# Replacements in a three-helix face against an SGNH hydrolase-type esterase domain

The residue to notice first on this target is a phenylalanine near the end of a helix, offering its ring to a partner. An arginine follows it directly, so greasy surface and positive charge sit side by side. The target is an SGNH hydrolase-type esterase domain-containing protein from Bacteria, a family named for four conserved residues: serine, glycine, asparagine and histidine.

Target sequence: MYDFPASIGTNRYDSDVVAVLTRLQRLGLPDDPIAFYGSSSFRLWNSLAEDLNSLNVVNLGFGGGTFLSAIHYMGQLLVPLKPRQTLLYFGENDIASDGQTAETAFRHFQTLMNRISEGLPQTRLYILAIKPSPARWIYRDEFDRFNRLTQAWCENRYKVTWLDLSGDLLGENGLPMFRYYQPDLVHLNAAGYAVWAQSLKAALGMRPSVDRPER

Starting binder sequence: MLAELIREARAIDPDSLTIIELTALIIRASRVVAEYEERLEEDPDPEAARLLAELVLLWFSLYAELHRRVRASDDPDEEVVRYIREMSEAR

The predicted pose of the binder on its target:
């Protein structure tokens, strides 16, 4: 099903991408895949299928992912899946780790969007806002600017939906609540993913999880 | 515990702390914040909620100071996140 590429490209991502491909080869692919193509926030979502109560979700997250790496690996990870629905989460590392401005990250976002429209013209896209984490709150102005740029880009486009899954991660004071994050205060914990799952099920028209005690 | 931590953190001149001491305080405060966020959701307490809000704001001030100190070195942004993660996991 998936062919392993030659080990060429952005070297820092190769082991994570190989791990994704190996898992997909072992497990096989669902008939109606919903692709989650993104960085560590997807990669670390080990309970994705359970949280969404769906066997059609496919986790294509890889550690440290950026828009440039997404462009590089989409032909190996995303395109062969031929998903009818694709959720994208990138931009956080572009800004926080690679020091890009929101405008630079947005230009790379637009390049990725052009590549997806060419390679997957039938997929419905869901563009996720960058989450507010305590440790990366110092980048909030840049994240907010990036989120406004992608939101505006999505508003006039058929089969494209902008989503902010993170509203309930903020407290009443408008600051990120620590209880939703792992000790690094960057990555979500199980409670944080429950918030994301609740928002996603509503947006994707999925059935709510039965008797989930979380909240 | 909450009021005691706030008093301790406010009594300390952040400039007098080493990076290790500052990071340890940040980690301890983050754990207390997370714990009380869960407690107050289950058992609301307006006075504890007010103190928690103060601790959250103090945490961000301490974190900004750590980031400022590390910024004077070579590559602060990724280094700060990694440093906190490593010290949190080292227990």
């Amino acid at each position: 099903m998936y062919d392993f590429p030659a080990s060429i490209g952005t070297n820092r991502y190769d082991s994570d991408v190989v791990a994704v491909l190996t898992r997909l080869q072992r497990l096989g692919l669902p008939d109606d895949p919903i692709a989650f193509y993104g960085s560590s926030s997807f990669r670390l979502w080990n309970s994705l299928a359970e949280d969404l109560n769906s066997l059609n979700v496919v986790n294509l997250g890889f550690g440290g992912g950026t828009f440039l790496s997404a462009i590089h690996y989409m032909g190996q990870l995303l395109v062969p899946l031929k998903p009818r629905q694709t959720l994208l989460y990138f931009g956080e590392n572009d800004i926080a780790s690679d020091g890009q401005t929101a405008e630079t990250a947005f230009r790379h976002f637009q390049t990725l969007m052009n590549r997806i429209s060419e390679g997957l013209p039938q997929t419905r896209l869901y563009i996720l806002a960058i989450k507010p984490s305590p440790a990366r709150w110092i980048y909030r102005d840049e994240f907010d600017r990036f989120n406004r740029l992608t939101q505006a880009w999505c508003e006039n486009r058929y089969k494209v939906t902008w989503l902010d899954l993170s509203g309930d991660l903020l407290g009443e004071n408008g600051l990120p609540m620590f209880r939703y994050y792992q000790p690094d205060l960057v990555h979500l914990n199980a409670a944080g993913y429950a918030v994301w799952a609740q928002s996603l099920k509503a947006a994707l028209g999925m059935r709510p999880s039965v008797d989930r005690p979380e909240r | 515990m909450l009021a005691e931590l706030i008093r301790e953190a406010r009594a300390i001149d952040p400039d007098s702390l080493t990076i290790i001491e500052l990071t340890a305080l940040i980690i301890r405060a983050s754990r207390v914040v997370a714990e009380y966020e869960e407690r107050l959701e289950e058992d609301p307490d307006p006075e504890a909620a007010r103190l928690l809000a103060e601790l959250v704001l103090l945490w961000f001030s301490l974190y900004a100071e750590l980031h400022r100190r590390v910024r004077a070195s070579d590559d602060p942004d990724e280094e700060v996140v990694r440093y906190i993660r490593e010290m949190s996991e080292a227990r």

The pair is Phe178 and Arg179. Around them lie target loops carrying Pro134 to Tyr139, Leu175 to Met177, and Pro183 to His187. The binder is a 91-residue minibinder that meets this surface with its helices 2, 3 and 4. Helix 2 covers Phe178 and Arg179, helix 3 lays Trp59, Phe60 and Tyr63 across the middle, and helix 4 reaches Tyr139, Asp184 and Val186.

Every structure and every outcome described here is a model's prediction; none has been measured in an experiment.

## E41D + V81L

With E41D + V81L, the binder may well bind the target more avidly than the starting design, by a plain predicted margin. Both replacements are carried forward. On helix 2, Glu41 forms a salt bridge with target Arg179; the shorter Asp41 keeps it and adds one with Arg215, the target's last residue. On helix 4, position 81 packs on target Val186 before and after. A likely reason is the extra charge pairing, though Leu81 also offers more greasy surface, and the two effects can't be separated.

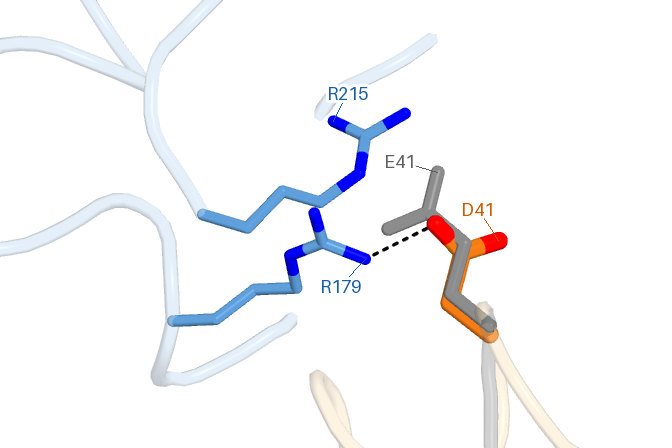
Close-up of E41D near target Arg179 and Arg215, with the old side chain in gray, the new one in orange and the target's residues in blue. Throughout, dashed lines are the polar contacts of just the one model drawn; only those that persist from model to model count as bonds in the text.

## E37L + I84F

For the E37L + I84F mutant, the prediction reads: binder likely much looser than the best design so far, which stays unchanged. Glu37, on helix 2, packs on target Met177, Phe178 and Arg179, and its side chain hydrogen-bonds to the backbone of the last two. Ile84, on helix 4, only grazes Pro183. The model doesn't settle on a placement for this mutant, so its new contacts can't be read. Leucine can't make Glu37's hydrogen bonds, which probably hurts, but I84F may share the blame.

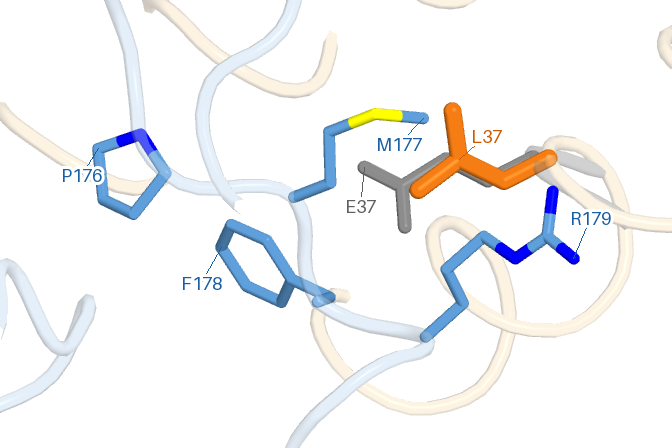
Close-up of E37L, laid onto the earlier design's pose, with target Pro176, Met177, Phe178 and Arg179.

## D77E + L81V

Carrying D77E + L81V, the complex with the target appears plainly less stable in the prediction than the best design so far, which is kept. Both positions are on helix 4. Asp77 packs on target Ala96 and Tyr139 and forms a salt bridge with Arg136. Glu77 holds the salt bridge and gains a hydrogen bond to Tyr139, but loses the packing. Val81 makes only glancing contact with Asp184 and Val186, where Leu81 packs firmly on Val186. The smaller valine probably fills this spot less well.

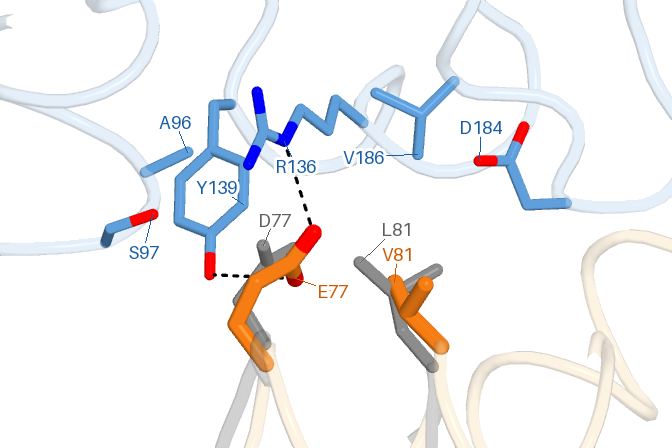
Close-up of D77E and L81V with target Ala96, Ser97, Arg136, Tyr139, Asp184 and Val186.

## E42Q + L81W

With E42Q + L81W, the binder may well bind the target less avidly than the best design so far; the predicted drop is plain, and neither replacement is kept. Glu42, on helix 2, sits at the edge with a faint contact to target Arg215, and Gln42 has no steady contact at all. Trp81 still packs on Val186 and adds Arg136. More contact at position 81 thus goes with a weaker prediction, and the contacts don't explain why.

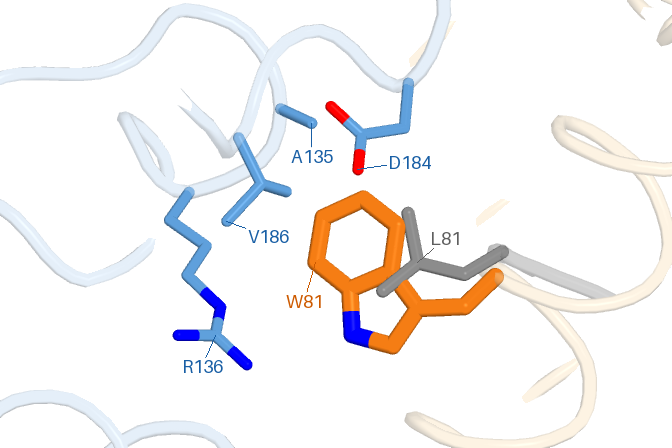
Close-up of L81W with target Ala135, Arg136, Asp184 and Val186.

## E37T + E38K

For the E37T + E38K mutant, the prediction reads: binder likely far looser than the best design so far, which remains in place. These neighbors on helix 2 both face target Arg179: Glu37 packs there and hydrogen-bonds to the backbone, while Glu38 packs alongside. Again the model finds no placement it trusts, so the new contacts stay unknown. Together the replacements remove two negative charges and add a positive one near an arginine, a change likely to cause repulsion. Which one does more harm is open.

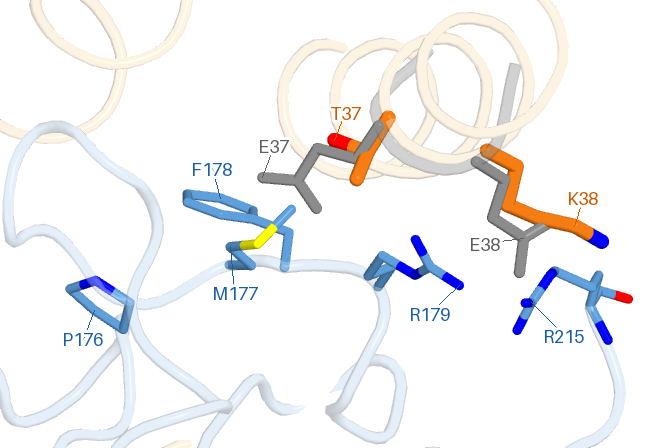
Close-up of E37T and E38K, laid onto the earlier design's pose, with target Pro176, Met177, Phe178, Arg179 and Arg215.

## D41N + L81F

Carrying D41N + L81F, the complex with the target appears plainly less stable by prediction than the best design so far, and that design stands. Asn41 still packs on target Arg179, but without a charge it loses the salt bridges to Arg179 and Arg215. Glu38 picks up a salt bridge with Arg179, and Val56 and Leu57 on helix 3 now pack on Leu175. Phe81 packs on Arg136 and Val186, while Asp77 loses Ala96. The lost charge at position 41 is a reasonable suspect, with L81F a possible accomplice.

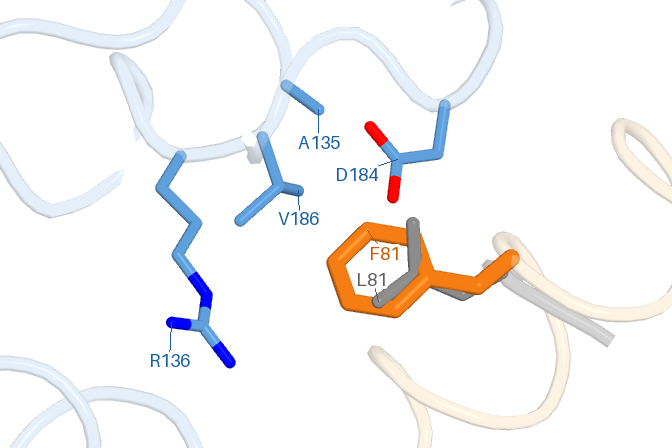
Close-up of L81F with target Ala135, Arg136, Asp184 and Val186.

## V33W + A34F

With V33W + A34F, the binder may well bind the target less avidly than the best design so far, a plain predicted loss, so the design is unchanged. Val33 and Ala34, on helix 2, both rest on target Phe178. Trp33 stays there and reaches Arg179, but Phe34 packs on Pro183 and Leu185 instead, and the whole binder shifts. Ser30 loses Phe178, and Glu37 loses Met177 and its hydrogen bond to the Phe178 backbone. Two bulky rings probably need more room than this close contact allows.

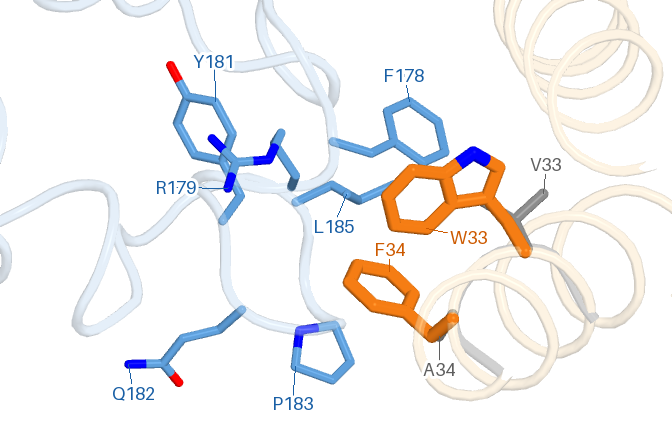
Close-up of V33W and A34F, with the old binder laid onto the new pose, and target Phe178, Arg179, Tyr181, Gln182, Pro183 and Leu185.

## L57Y + I84L

For the L57Y + I84L mutant, the prediction reads: binder likely much looser than the best design so far, which is retained. Leu57, on helix 3, only brushes target Leu175, whereas Tyr57 packs on it. Leu84 loses the slight touch Ile84 has with Pro183. The binder shifts, and Glu38 no longer packs on Arg179, His67 loses its hydrogen bond to Tyr139, and Asp77 leaves Ala96. The backbone of Ser88 gains a hydrogen bond to Arg136. The larger tyrosine may push the binder out of place, though I84L changes too.

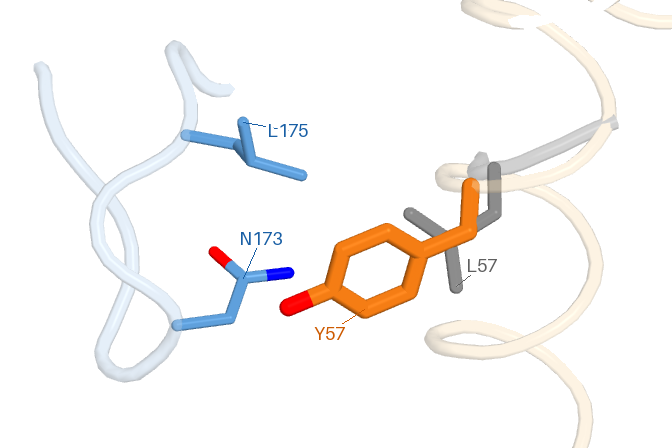
Close-up of L57Y with target Asn173 and Leu175.

## V56I + D77A

Carrying V56I + D77A, the complex with the target appears far less stable in the model's prediction than the best design so far, which carries on as before. Val56, on helix 3, lightly touches target Leu175 and Phe178; Ile56 does the same and brushes Asn173. The larger change is on helix 4, where Ala77 keeps its packing on Tyr139 but loses Ala96 and the salt bridge with Arg136. Losing the negative charge opposite an arginine is the likelier cause, though V56I isn't tested alone.

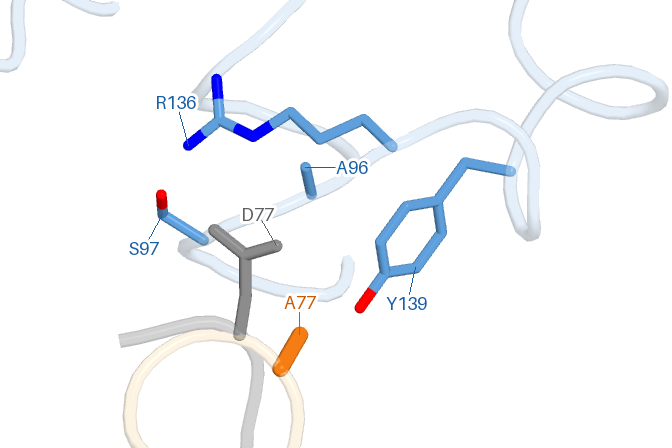
Close-up of D77A with target Ala96, Ser97, Arg136 and Tyr139.

## E42Y + D75N

With E42Y + D75N, the binder may well bind the target less avidly than the best design so far, by a plain predicted margin; neither replacement is adopted. Tyr42 has no steady contact, where Glu42 has a faint one with target Arg215. Asp75, in the loop before helix 4, grazes Ala96 and Ser97, and Asn75 grazes only Ser97. Such small changes at the rim don't account for the result.

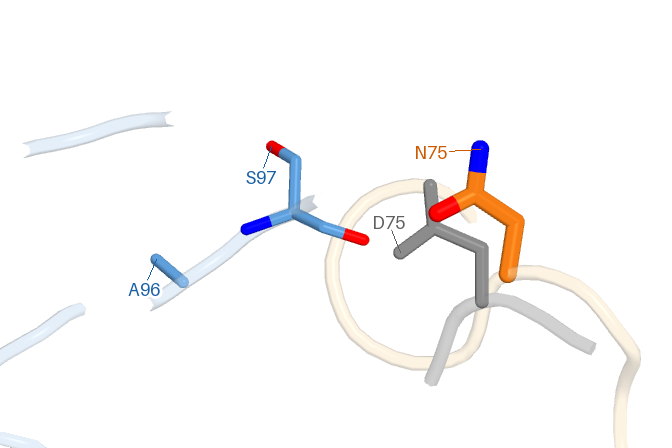
Close-up of D75N with target Ala96 and Ser97.

## E42Q + L81S

For the E42Q + L81S mutant, the prediction reads: binder likely looser than the best design so far, by a plain margin, and the design stays put. Gln42 again has no steady contact. Ser81 has none either, so the packing on target Val186 is gone, and His67 loses its hydrogen bond to Tyr139. A small polar side chain is probably a poor partner for valine, although E42Q is present as well.

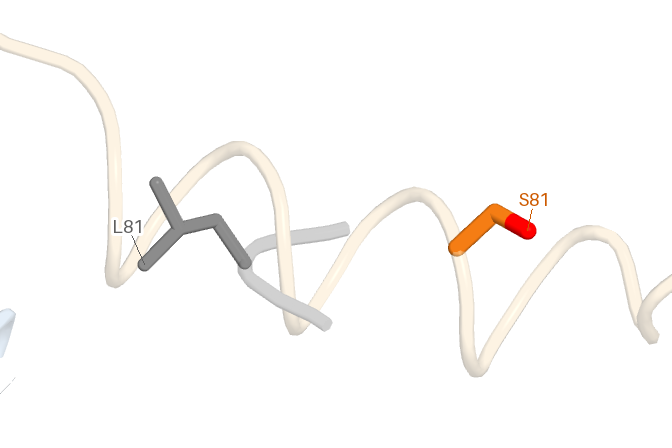
Close-up of L81S, with the old binder laid onto the new pose and no target residue near enough to be drawn.

## S30A + H67F

Carrying S30A + H67F, the complex with the target appears plainly more stable by prediction than the best design so far, and both replacements are carried forward. Ala30, on helix 2, packs on target Phe178 just as Ser30 does. On helix 3, His67 packs on Ile138 and hydrogen-bonds to Tyr139; Phe67 gives up that bond and packs on both residues. A greasy aromatic ring probably suits this pair better, but S30A may contribute.

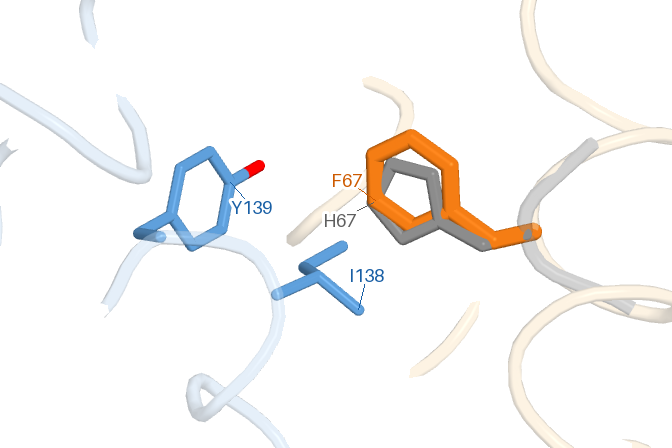
Close-up of H67F with target Ile138 and Tyr139.

## F67L + L81W

With F67L + L81W, the binder may well bind the target much less avidly than the best design so far, according to the prediction, and the design is left alone. Leu67 keeps target Ile138 but loses Tyr139. Trp81 packs on Ala135 and Val186. Between them on helix 4, Asp77 loses everything: Ala96, Tyr139 and the salt bridge with Arg136. Losing that charge pairing probably matters, but either replacement could be what disturbs it.

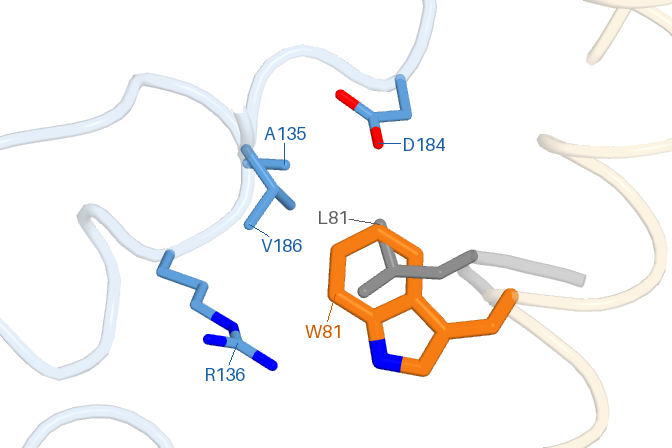
Close-up of L81W with target Ala135, Arg136, Asp184 and Val186.

## A34L + R91Q

For the A34L + R91Q mutant, the prediction reads: binder likely on par with the best design so far, which is kept. Leu34 packs on target Phe178 and Arg179, as Ala34 does, and position 91, at the binder's tail, has no steady contact either way. Val56 and Leu57 gain packing on Leu175, and Val56 on Phe178 too. In exchange, Glu37 and Glu38 lose packing on Arg179, and Phe60 on Phe178. Gains and losses seem roughly to cancel.

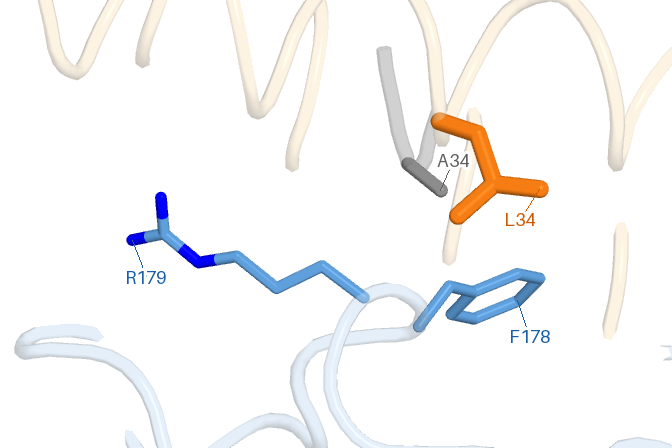
Close-up of A34L with target Phe178 and Arg179.

## A64V + R85A

Carrying A64V + R85A, the complex with the target appears far less stable in the prediction than the best design so far, which holds its place. Val64, on helix 3, barely meets target Ile138, where Ala64 has no steady contact. On helix 4, Arg85 forms a salt bridge with Asp184, and Ala85 touches nothing steadily. The binder shifts, and Asp77 loses all its contacts. Removing the positive charge opposite an aspartate is the likely cause, with A64V not ruled out.

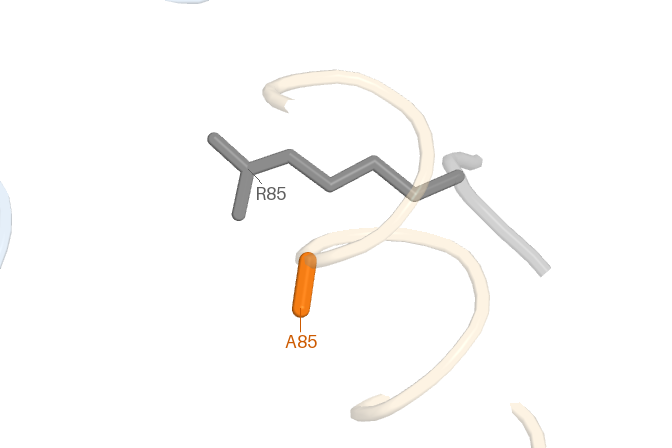
Close-up of R85A, with the old binder laid onto the new pose and no target residue near enough to be drawn.

## D75H + S88Q

With D75H + S88Q, the binder may well bind the target just as the best design so far does, by prediction, and that design is not replaced. The side chain of His75 hydrogen-bonds to the backbone of target Ser97. Gln88, near the end of helix 4, packs on Pro183 and hydrogen-bonds to its backbone, where Ser88 only grazes it. Meanwhile, Arg85 loses its salt bridge with Asp184. That loss may offset the new polar contacts.

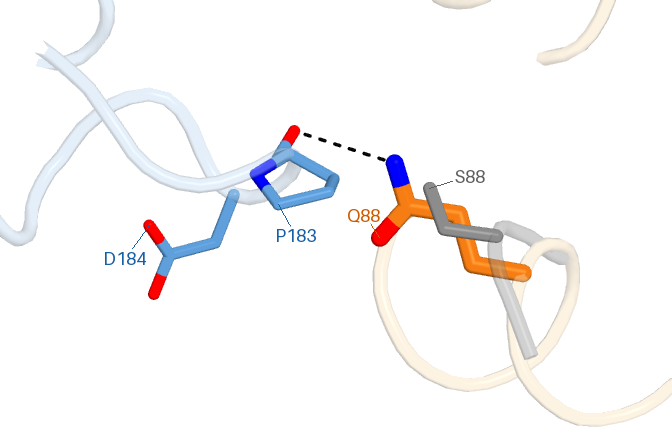
Close-up of S88Q with target Pro183 and Asp184.

## The best design overall

The best design is the starting binder with E41D, V81L, S30A and H67F, and it is predicted to bind far better than the start.

Final binder sequence: MLAELIREARAIDPDSLTIIELTALIIRAARVVAEYEERLDEDPDPEAARLLAELVLLWFSLYAELFRRVRASDDPDEEVLRYIREMSEAR

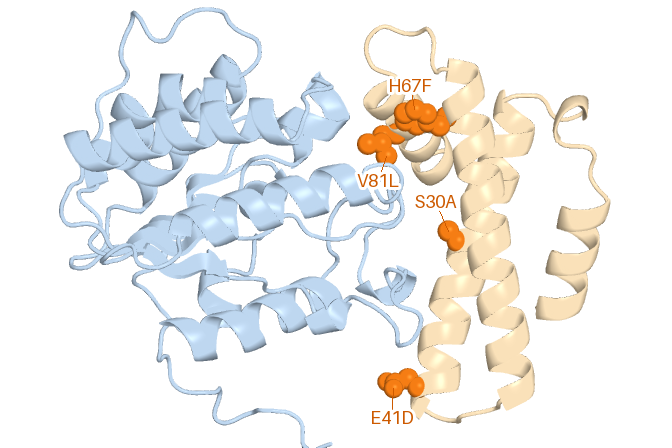
The whole final complex, with the target in pale blue, the binder in pale orange and the side chains that differ from the start as orange spheres.

## What this target wants from a binder

The predictions favor a greasy center ringed by well-placed charges. Almost every replacement here arrives with a partner, so these lessons are leanings, not proofs.

On helix 2, small or modest greasy residues at 30, 33 and 34 suit target Phe178. Leucine at 34 holds level, while the pair of large rings at 33 and 34 does worse. Position 37 favors glutamate, which hydrogen-bonds to the target's backbone; leucine and threonine both come with a steep predicted loss. Negative charge at 38 and 41 suits Arg179, with aspartate the favored choice at 41.

On helix 3, Trp59, Phe60 and Tyr63 span the middle of the interface but are never varied, so their importance is inferred from contacts alone. Position 67 favors phenylalanine, against Ile138 and Tyr139.

On helix 4, position 77 favors aspartate, facing Arg136; even glutamate, with the same charge, does worse alongside L81V. Position 81 favors leucine against Val186: valine, serine, phenylalanine and tryptophan all appear in weaker mutants. Position 85 favors arginine, opposite Asp184.

What to avoid, then, is stripping or reversing the charges that face Arg136, Arg179 and Asp184, crowding Phe178 with several large rings, and assuming that added contact means stronger predicted binding. Tryptophan at 81 gains contacts, yet both mutants that carry it are predicted to do worse.